Reshaping a small helical binder for a DUF4242 protein

A tryptophan on a strand, with a leucine and a tyrosine on a helix close by, marks the site studied here. The target is a DUF4242 domain-containing protein from Cyanophyceae, and the binder is a 79-residue minibinder. All structures are models, and their effects on binding are computed rather than measured.

Target: MALVIVETLADTPLTPENPTETDYQILDCLGARMGTWQYSLLSRDRLRMLCVFEAPDAESVRESYRRAGGTFDRIWSAQRVPPAAPPQPKGVPLTVIESIYPEDFTPEQWQVAHDALQTLDPEQGVAWVKSYLSLGHSRGFSELQAPNTEVVEAAYQQVGLPFSWVWSANVIQP

Starting binder: MDWSAEEIERRAAEARRALDAVAELLRRDPGRRPDGDRSLNRIKLQLYVISQYPDQIGSEAARAELDWLRDATAALLAQ

A model of the two together, with the target as the first chain:
Amino acid sequence: MALVIVETLADTPLTPENPTETDYQILDCLGARMGTWQYSLLSRDRLRMLCVFEAPDAESVRESYRRAGGTFDRIWSAQRVPPAAPPQPKGVPLTVIESIYPEDFTPEQWQVAHDALQTLDPEQGVAWVKSYLSLGHSRGFSELQAPNTEVVEAAYQQVGLPFSWVWSANVIQP
Amino acid sequence: MDWSAEEIERRAAEARRALDAVAELLRRDPGRRPDGDRSLNRIKLQLYVISQYPDQIGSEAARAELDWLRDATAALLAQ
Repeated sequence: MALVIVETLADTPLTPENPTETDYQILDCLGARMGTWQYSLLSRDRLRMLCVFEAPDAESVRESYRRAGGTFDRIWSAQRVPPAAPPQPKGVPLTVIESIYPEDFTPEQWQVAHDALQTLDPEQGVAWVKSYLSLGHSRGFSELQAPNTEVVEAAYQQVGLPFSWVWSANVIQP
Repeated sequence: MDWSAEEIERRAAEARRALDAVAELLRRDPGRRPDGDRSLNRIKLQLYVISQYPDQIGSEAARAELDWLRDATAALLAQ
């Protein structure tokens, strides 16, 4: 089993309180392929969503979306750090920070900068929760508890972690 | 309404624990299939809606859906 991330960038706000039949069909197709929905992260403007699945492979998830007529921008296999991180409490806002890594940014450089992030004073208000890294080391995202996105950006800049997008998230989980 | 929001939340927590038990069962025996037309993933999303937006669906509708979830998970556990 693998962790699989699905990225969605919507033209109109998503409504998790009123799921569509397509949403349900994606989940049924996923279940038929031995996949399980773990949780999703939705931006406050509801235009950006990351879904976390456990499935045999990313192709199983891609086929589930395709057969149901679902849309997505990107699907990738992930490693979670730490591997057994507990889910966030539902309804608690988080900050999500997404990264597209330069080709010369190595997993070792990520680990060094991430270790530095974890030594920052928790009273500054940044608490790392977990990270998802693509198996090819080209991209990832992290969940952090922080008072605002600016604090997270500053922390990433301080330790030298590259990032592309940062946003406040609502957790959608059973 | 027959149930308060607190009672709906408590019942949703019971349903969540039952879903966790079913998920554990399926990890040990992945060849098992959910009963009926609904998958575990579909039930998880339905539970999310009930637990997070109870005022939207009313107490009688929430009760009926939670009863259905209880019966569906019990059927899976009995397989």

Each step alters the best design so far, initially the starting binder, and is compared with it.

Step 1 makes A12V and S39P. The binder's Ala12, in helix 1, has no lasting target contact, while its Ser39, in helix 2, hydrogen-bonds to target Asp28. Could you tell me whether these substitutions improve affinity?

Result: No, predicted affinity drops sharply, and no reliable pose emerges. Proline cannot donate that hydrogen bond and may distort the helix, though A12V could also contribute.

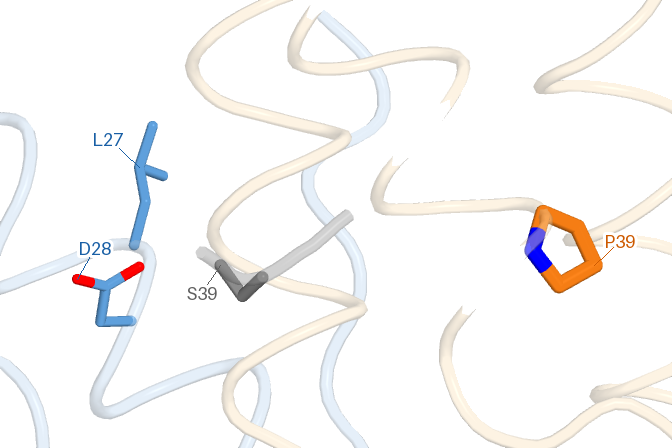
S39P overlaid on the earlier pose near target Leu27 and Asp28, with the old side chain gray, the new one orange and target residues blue. In every panel, a dashed line is a polar contact in that particular model; some don't hold up in repeat predictions, and the text doesn't count them.

Step 2 makes N41P, R42H and Q46Y in helix 2. The binder's Asn41 hydrogen-bonds to the target backbone at Leu27, Gly35 and Trp37. Its Arg42 forms salt bridges with target Glu21 and Asp28 and rests against Tyr24, which binder Gln46 only grazes. Does complementarity improve?

Result: No, modelled binding worsens greatly, leaving the pose uncertain. Proline lacks asparagine's amide, and histidine is short and mostly uncharged, so both polar attachments are probably lost.

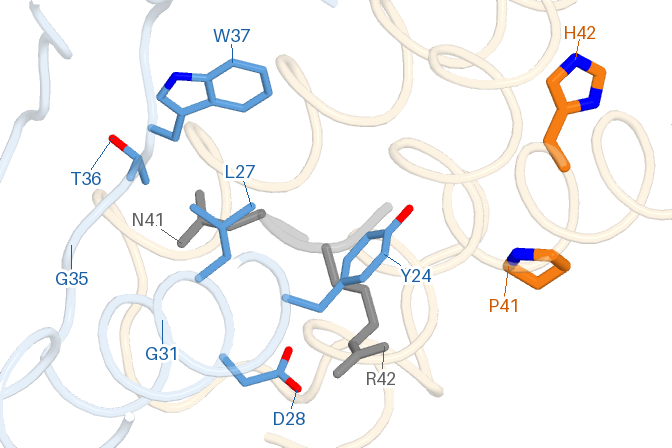
N41P and R42H overlaid on the earlier pose near target Tyr24, Leu27, Asp28 and Trp37.

Step 3 makes D37F and K44R in helix 2. The binder's Asp37 has no lasting contact. Its Lys44 lies against target Trp37 and Pro174 and hydrogen-bonds to the Trp37 backbone. Does the binder's hold strengthen?

Result: Yes, predicted binding strengthens greatly, and both substitutions carry forward. Binder Arg44 still meets both rings, without the hydrogen bond, and Phe37 finds no steady partner. Binder Pro30 leaves target Met34, and binder Tyr48 leaves target Pro16. The contacts do not explain the gain, though arginine's flat tip may suit the rings, and removing an aspartate may ease repulsion from an acidic site.

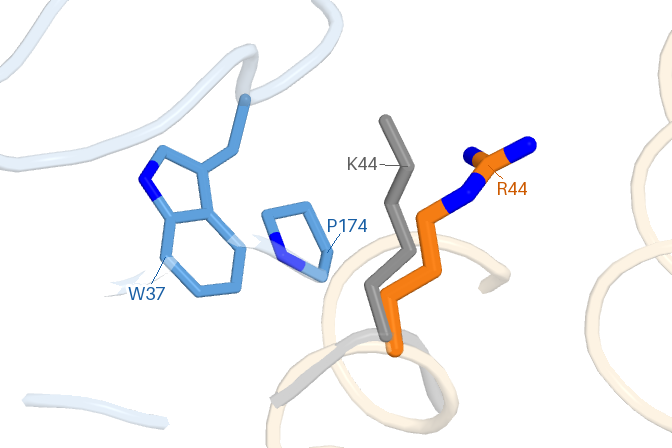
K44R beside target Trp37 and Pro174.

Step 4 makes N41F and R42Y. The binder's Asn41 still bonds to the target backbone, and its Arg42 to target Glu21 and Asp28. Is this a worse binder than the best design so far?

Result: Yes, it is predicted to bind far worse and cannot be placed reliably. Phenylalanine's ring cannot make those hydrogen bonds, and tyrosine offers no positive charge, which plausibly outweighs any added hydrophobic surface.

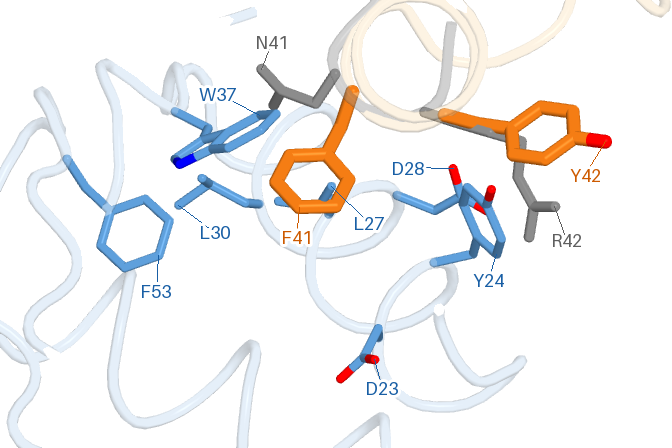
N41F and R42Y overlaid on the earlier pose near target Tyr24, Leu27, Asp28 and Trp37.

Step 5 makes R16M, N41D and R42L. The binder's Arg16, in helix 1, only brushes target Pro174, while its Asn41 and Arg42 hold their backbone bonds and salt bridges. Does binding improve?

Result: No, computed binding is much worse, with no trustworthy pose. Aspartate has asparagine's shape but cannot donate hydrogen bonds to backbone carbonyls. All these substitutions also make the binder more negative, probably a handicap near target Asp28.

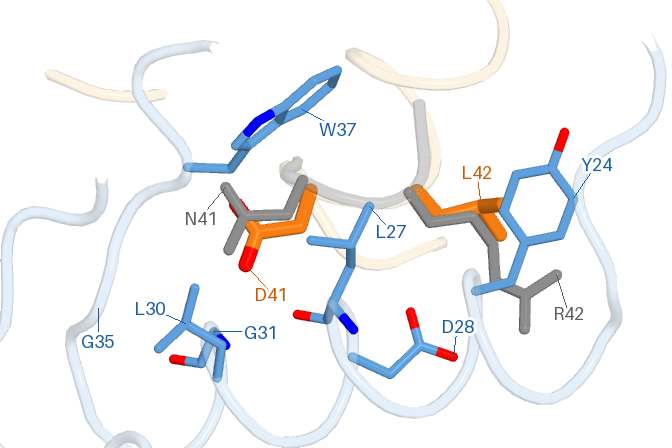
N41D and R42L overlaid on the earlier pose near target Tyr24, Asp28, Gly35 and Trp37.

Step 6 makes E9L and N41E. The binder's Glu9, in helix 1, has no steady contact. Its Asn41 touches target Leu27 and Thr36 as well as bonding to the backbone. How would you characterise the effect?

Result: Unfavourable, as predicted binding suffers. Binder Glu41 still touches Leu27 and Thr36, but only the backbone bond to Trp37 survives, and binder Arg44 slips off that tryptophan. Leu9 gains no contact. The likely cost is a carboxylate that can only accept hydrogen bonds.

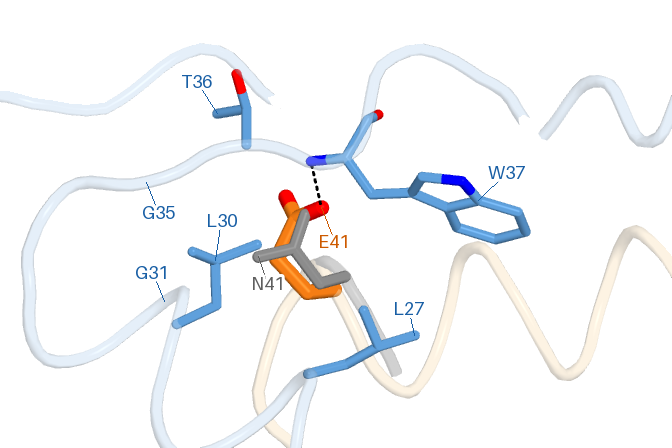
N41E among target Leu27, Gly35, Thr36 and Trp37.

Step 7 makes R16S and N41S, replacing the binder arginine that skims target Pro174 and the asparagine that links the target backbone at Leu27, Gly35 and Trp37. Can you say whether affinity improves?

Result: No, predicted affinity drops. Binder Ser16 still skims Pro174. Binder Ser41 touches Leu27 and bonds to Trp37, but loses the other backbone bonds and the Thr36 contact. Serine seems too short to span this spot.

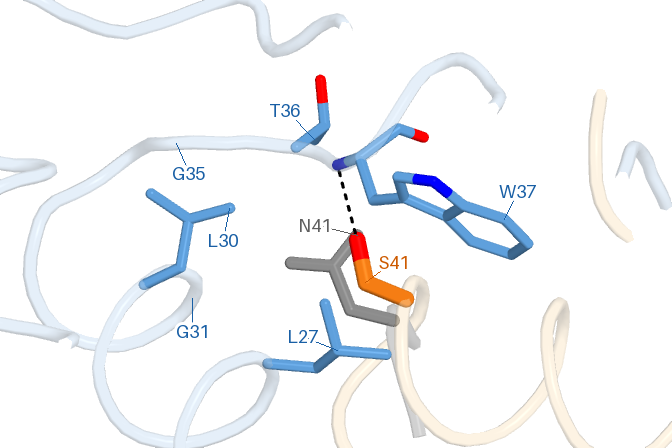
N41S among target Leu27, Gly35, Thr36 and Trp37.

Step 8 makes L45Y, Y53V and Q56N. The binder's Leu45, in helix 2, nestles among target Pro19, Tyr24, Leu27 and Trp37. Its loop residues Tyr53 and Gln56 touch target Glu17, with Gln56 bonding to that residue's backbone. Is the interface more complementary?

Result: No, modelled binding worsens and the pose shifts. Binder Tyr45 bonds to the target's Pro16 backbone but loses Tyr24, and both new loop residues let go of Glu17. Binder Phe37 reaches target Gly31 and Met34, and Arg44 regains its backbone bond, while the Ser39 bond and the salt bridge to target Glu21 vanish. Tyrosine may be too large for leucine's hollow.

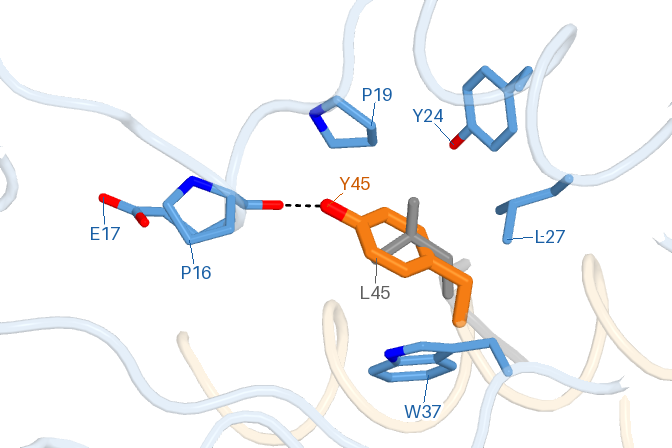
L45Y among target Pro16, Pro19, Tyr24, Leu27 and Trp37.

Step 9 makes R42Q and Q52V in helix 2. The binder's Arg42 pairs with target Glu21 and Asp28, whereas its Gln52 has no lasting contact. Does the binder hold on more strongly?

Result: No, predicted binding gets far weaker, and the pose is unresolved. Glutamine is polar but neutral, so lost charge is the likely cause, although valine is also a poor helix former.

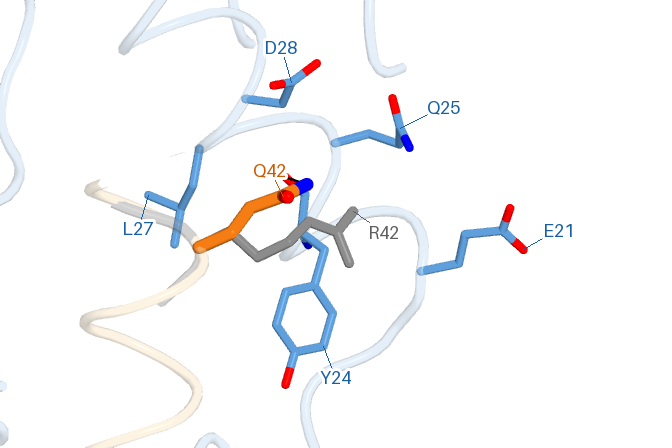
R42Q near target Glu21, Tyr24 and Asp28.

Step 10 makes N41R and V49D. The binder's Asn41 fits against the target backbone, and its Val49, in helix 2, touches target Glu17 and Pro19. Is the variant worse than the best design so far?

Result: Yes, it is expected to bind far worse, with no dependable placement. Arginine may be too long for asparagine's space, and aspartate would put a negative charge beside Glu17.

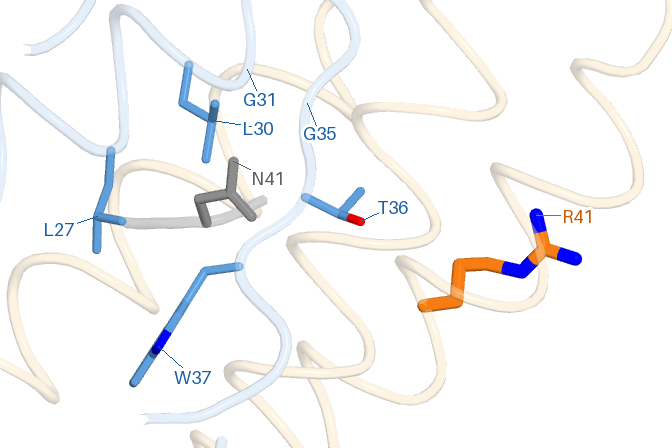
N41R overlaid on the earlier pose near target Leu27, Gly35, Thr36 and Trp37.

Step 11 makes V49Y and Q56D. The binder's Val49 leans on target Glu17 and Pro19, and its Gln56 bonds to the Glu17 backbone. Does binding improve?

Result: No, predicted binding is much worse, and the models give no convincing pose. Tyrosine could crowd Pro19, while aspartate could repel Glu17.

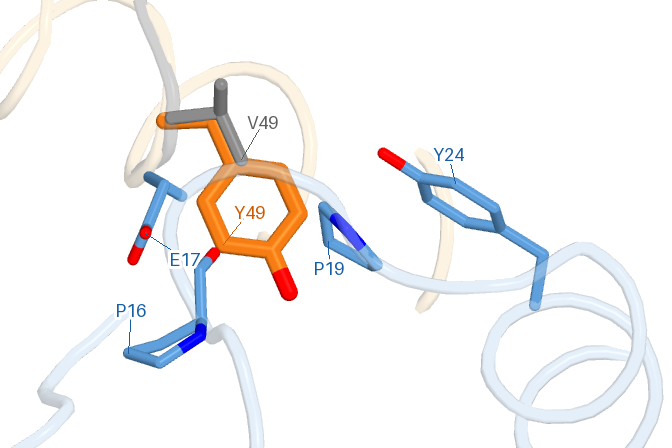
V49Y overlaid on the earlier pose near target Pro16, Glu17, Pro19 and Tyr24.

Step 12 makes N41E and R44H. The binder's Asn41 bonds to the target backbone, and its Arg44 lies across target Trp37 and Pro174. What is the effect on binding?

Result: Unfavourable, as computed binding suffers badly and the pose becomes uncertain. N41E retained a pose alongside E9L, which suggests that histidine adds damage, perhaps by lacking arginine's reach and charge.

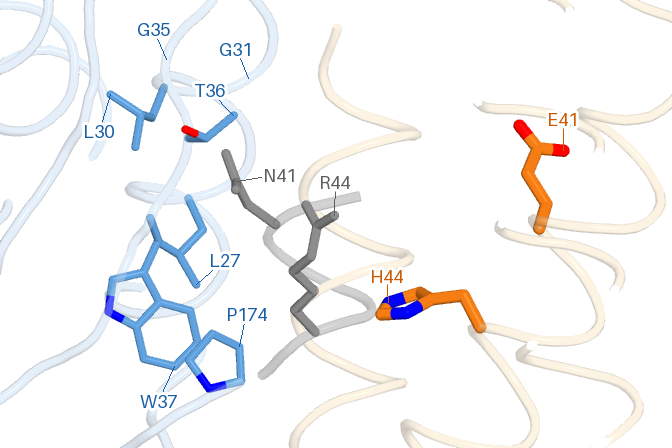
N41E and R44H overlaid on the earlier pose near target Leu27, Thr36, Trp37 and Pro174.

Step 13 makes A15V in helix 1, with A64R and D71E in helix 3. None of these binder positions has a steady target contact. Would you expect affinity to improve?

Result: Yes, predicted affinity improves, and all three are kept. The new residues make no steady contact either. Elsewhere, binder Arg16 bonds to the target's Pro174 backbone, binder Arg27 pairs with target Glu54, and binder Phe37 meets target Gly31. The Ser39 contact with target Asp28 and the salt bridge to target Glu21 go. The benefit seems indirect, perhaps through how the helices settle.

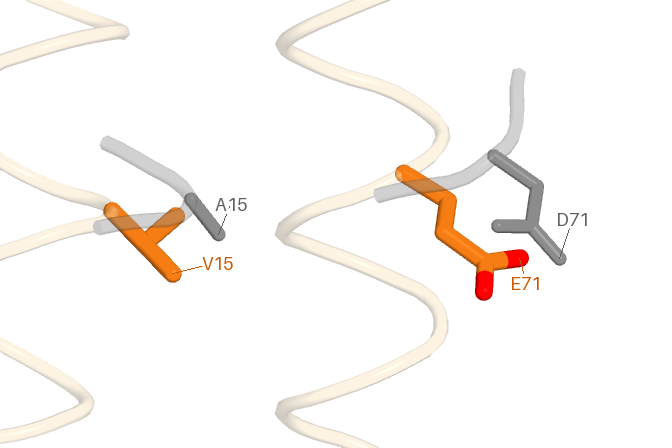
A15V and D71E, with no target residue close enough to draw.

Step 14 makes R42E and R44L. The binder's Arg42 now holds target Tyr24 and Asp28. Its Arg44 touches target Trp37 and Pro174 and again bonds to the Trp37 backbone. Does the fit improve?

Result: No, modelled binding worsens severely, with no credible pose. Glutamate probably repels Asp28, and leucine offers neither the charge nor the hydrogen bond of arginine.

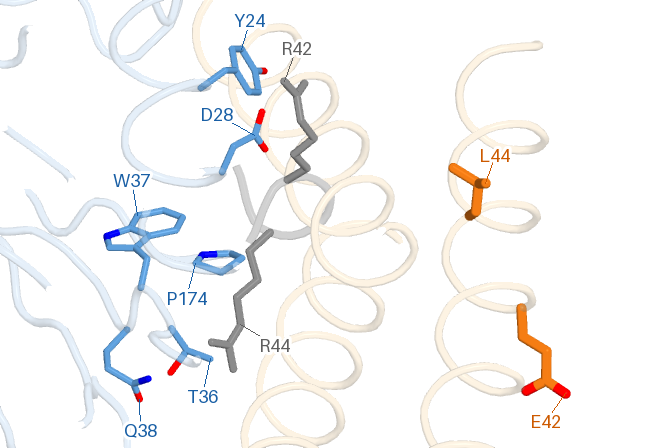
R42E and R44L overlaid on the earlier pose near target Tyr24, Asp28, Trp37 and Pro174.

Step 15 makes Q56G and E60P. The binder's Gln56 touches target Glu17 and bonds to its backbone, while its Glu60, early in helix 3, has no lasting contact. Does the grip strengthen?

Result: Yes, predicted binding strengthens, and both carry forward. Neither new residue holds the target. Binder Tyr48 and Gln52 now meet target Glu17 as Tyr53 leaves it, and binder Arg38 forms a salt bridge with target Asp28. Glycine may relax the loop and proline may steady the start of the helix, but their contributions cannot be separated.

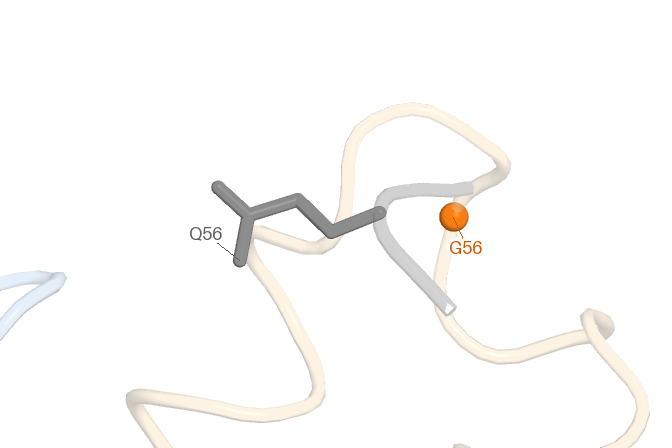
Q56G with the old binder overlaid on the new pose, and no target residue close enough to draw.

Step 16 makes P30R and L47V. The binder's Pro30, in a loop, rests on target Met34, and its Leu47, in helix 2, on target Pro174. Is this worse than the best design so far?

Result: Yes, it is predicted to bind worse. Binder Arg30 only grazes Met34, though Val47 keeps Pro174. Binder Arg44 gains a bond to the target's Gln38 backbone, but Arg38 loses its salt bridge to target Asp28. Proline's rigidity may have helped position the loop, and valine suits helices less well than leucine.

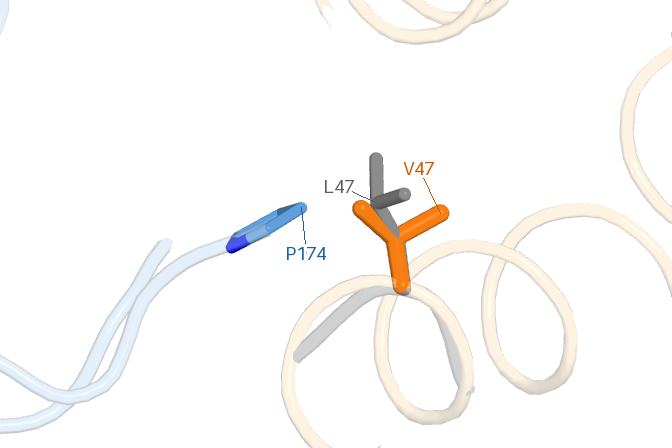
L47V beside target Pro174.

The best design overall comes from step 15 and carries A15V, D37F, K44R, Q56G, E60P, A64R and D71E. It is predicted to bind far better than the starting binder, with a confidently modelled interface.

Final binder: MDWSAEEIERRAAEVRRALDAVAELLRRDPGRRPDGFRSLNRIRLQLYVISQYPDGIGSPAARRELDWLREATAALLAQ

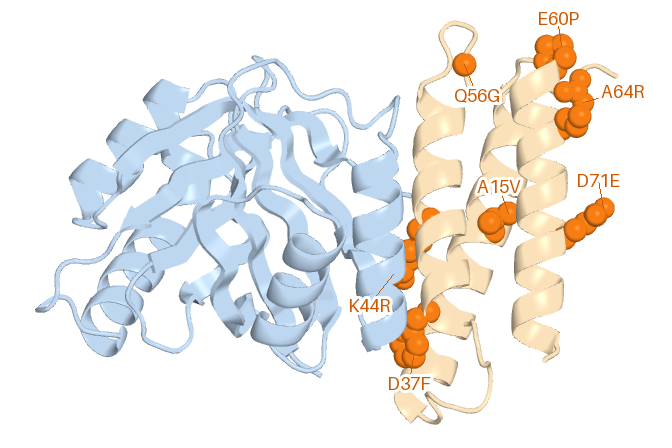
The final complex, with the target pale blue, the binder pale orange and side chains that differ from the start shown as orange spheres.

The predictions favour an interface carried by the binder's helix 2. Position 41 suits asparagine, whose compact amide bonds to the target backbone at Gly35 and Trp37. Position 42 suits arginine, against target Tyr24 and Asp28, with binder Arg38 sharing that aspartate. Every variant changing 41 or 42 fares worse, although each includes other substitutions. Position 44 suits a long, positive side chain over target Trp37 and Pro174.

Hydrophobic side chains complete the modelled fit: binder Leu45 among target Pro19, Tyr24 and Leu27, binder Val49 on Pro19, binder Tyr48 across Pro16, Glu17, Ile172 and Gln173, and binder Phe37 over Gly31, Met34 and Thr36. The predictions argue against proline at binder positions 39 and 41, bulky rings at 41, 45 and 49, and new acids facing target Glu17 or Asp28. They also favour exploring the binder's loops and supporting helices, where substitutions can help without touching the target.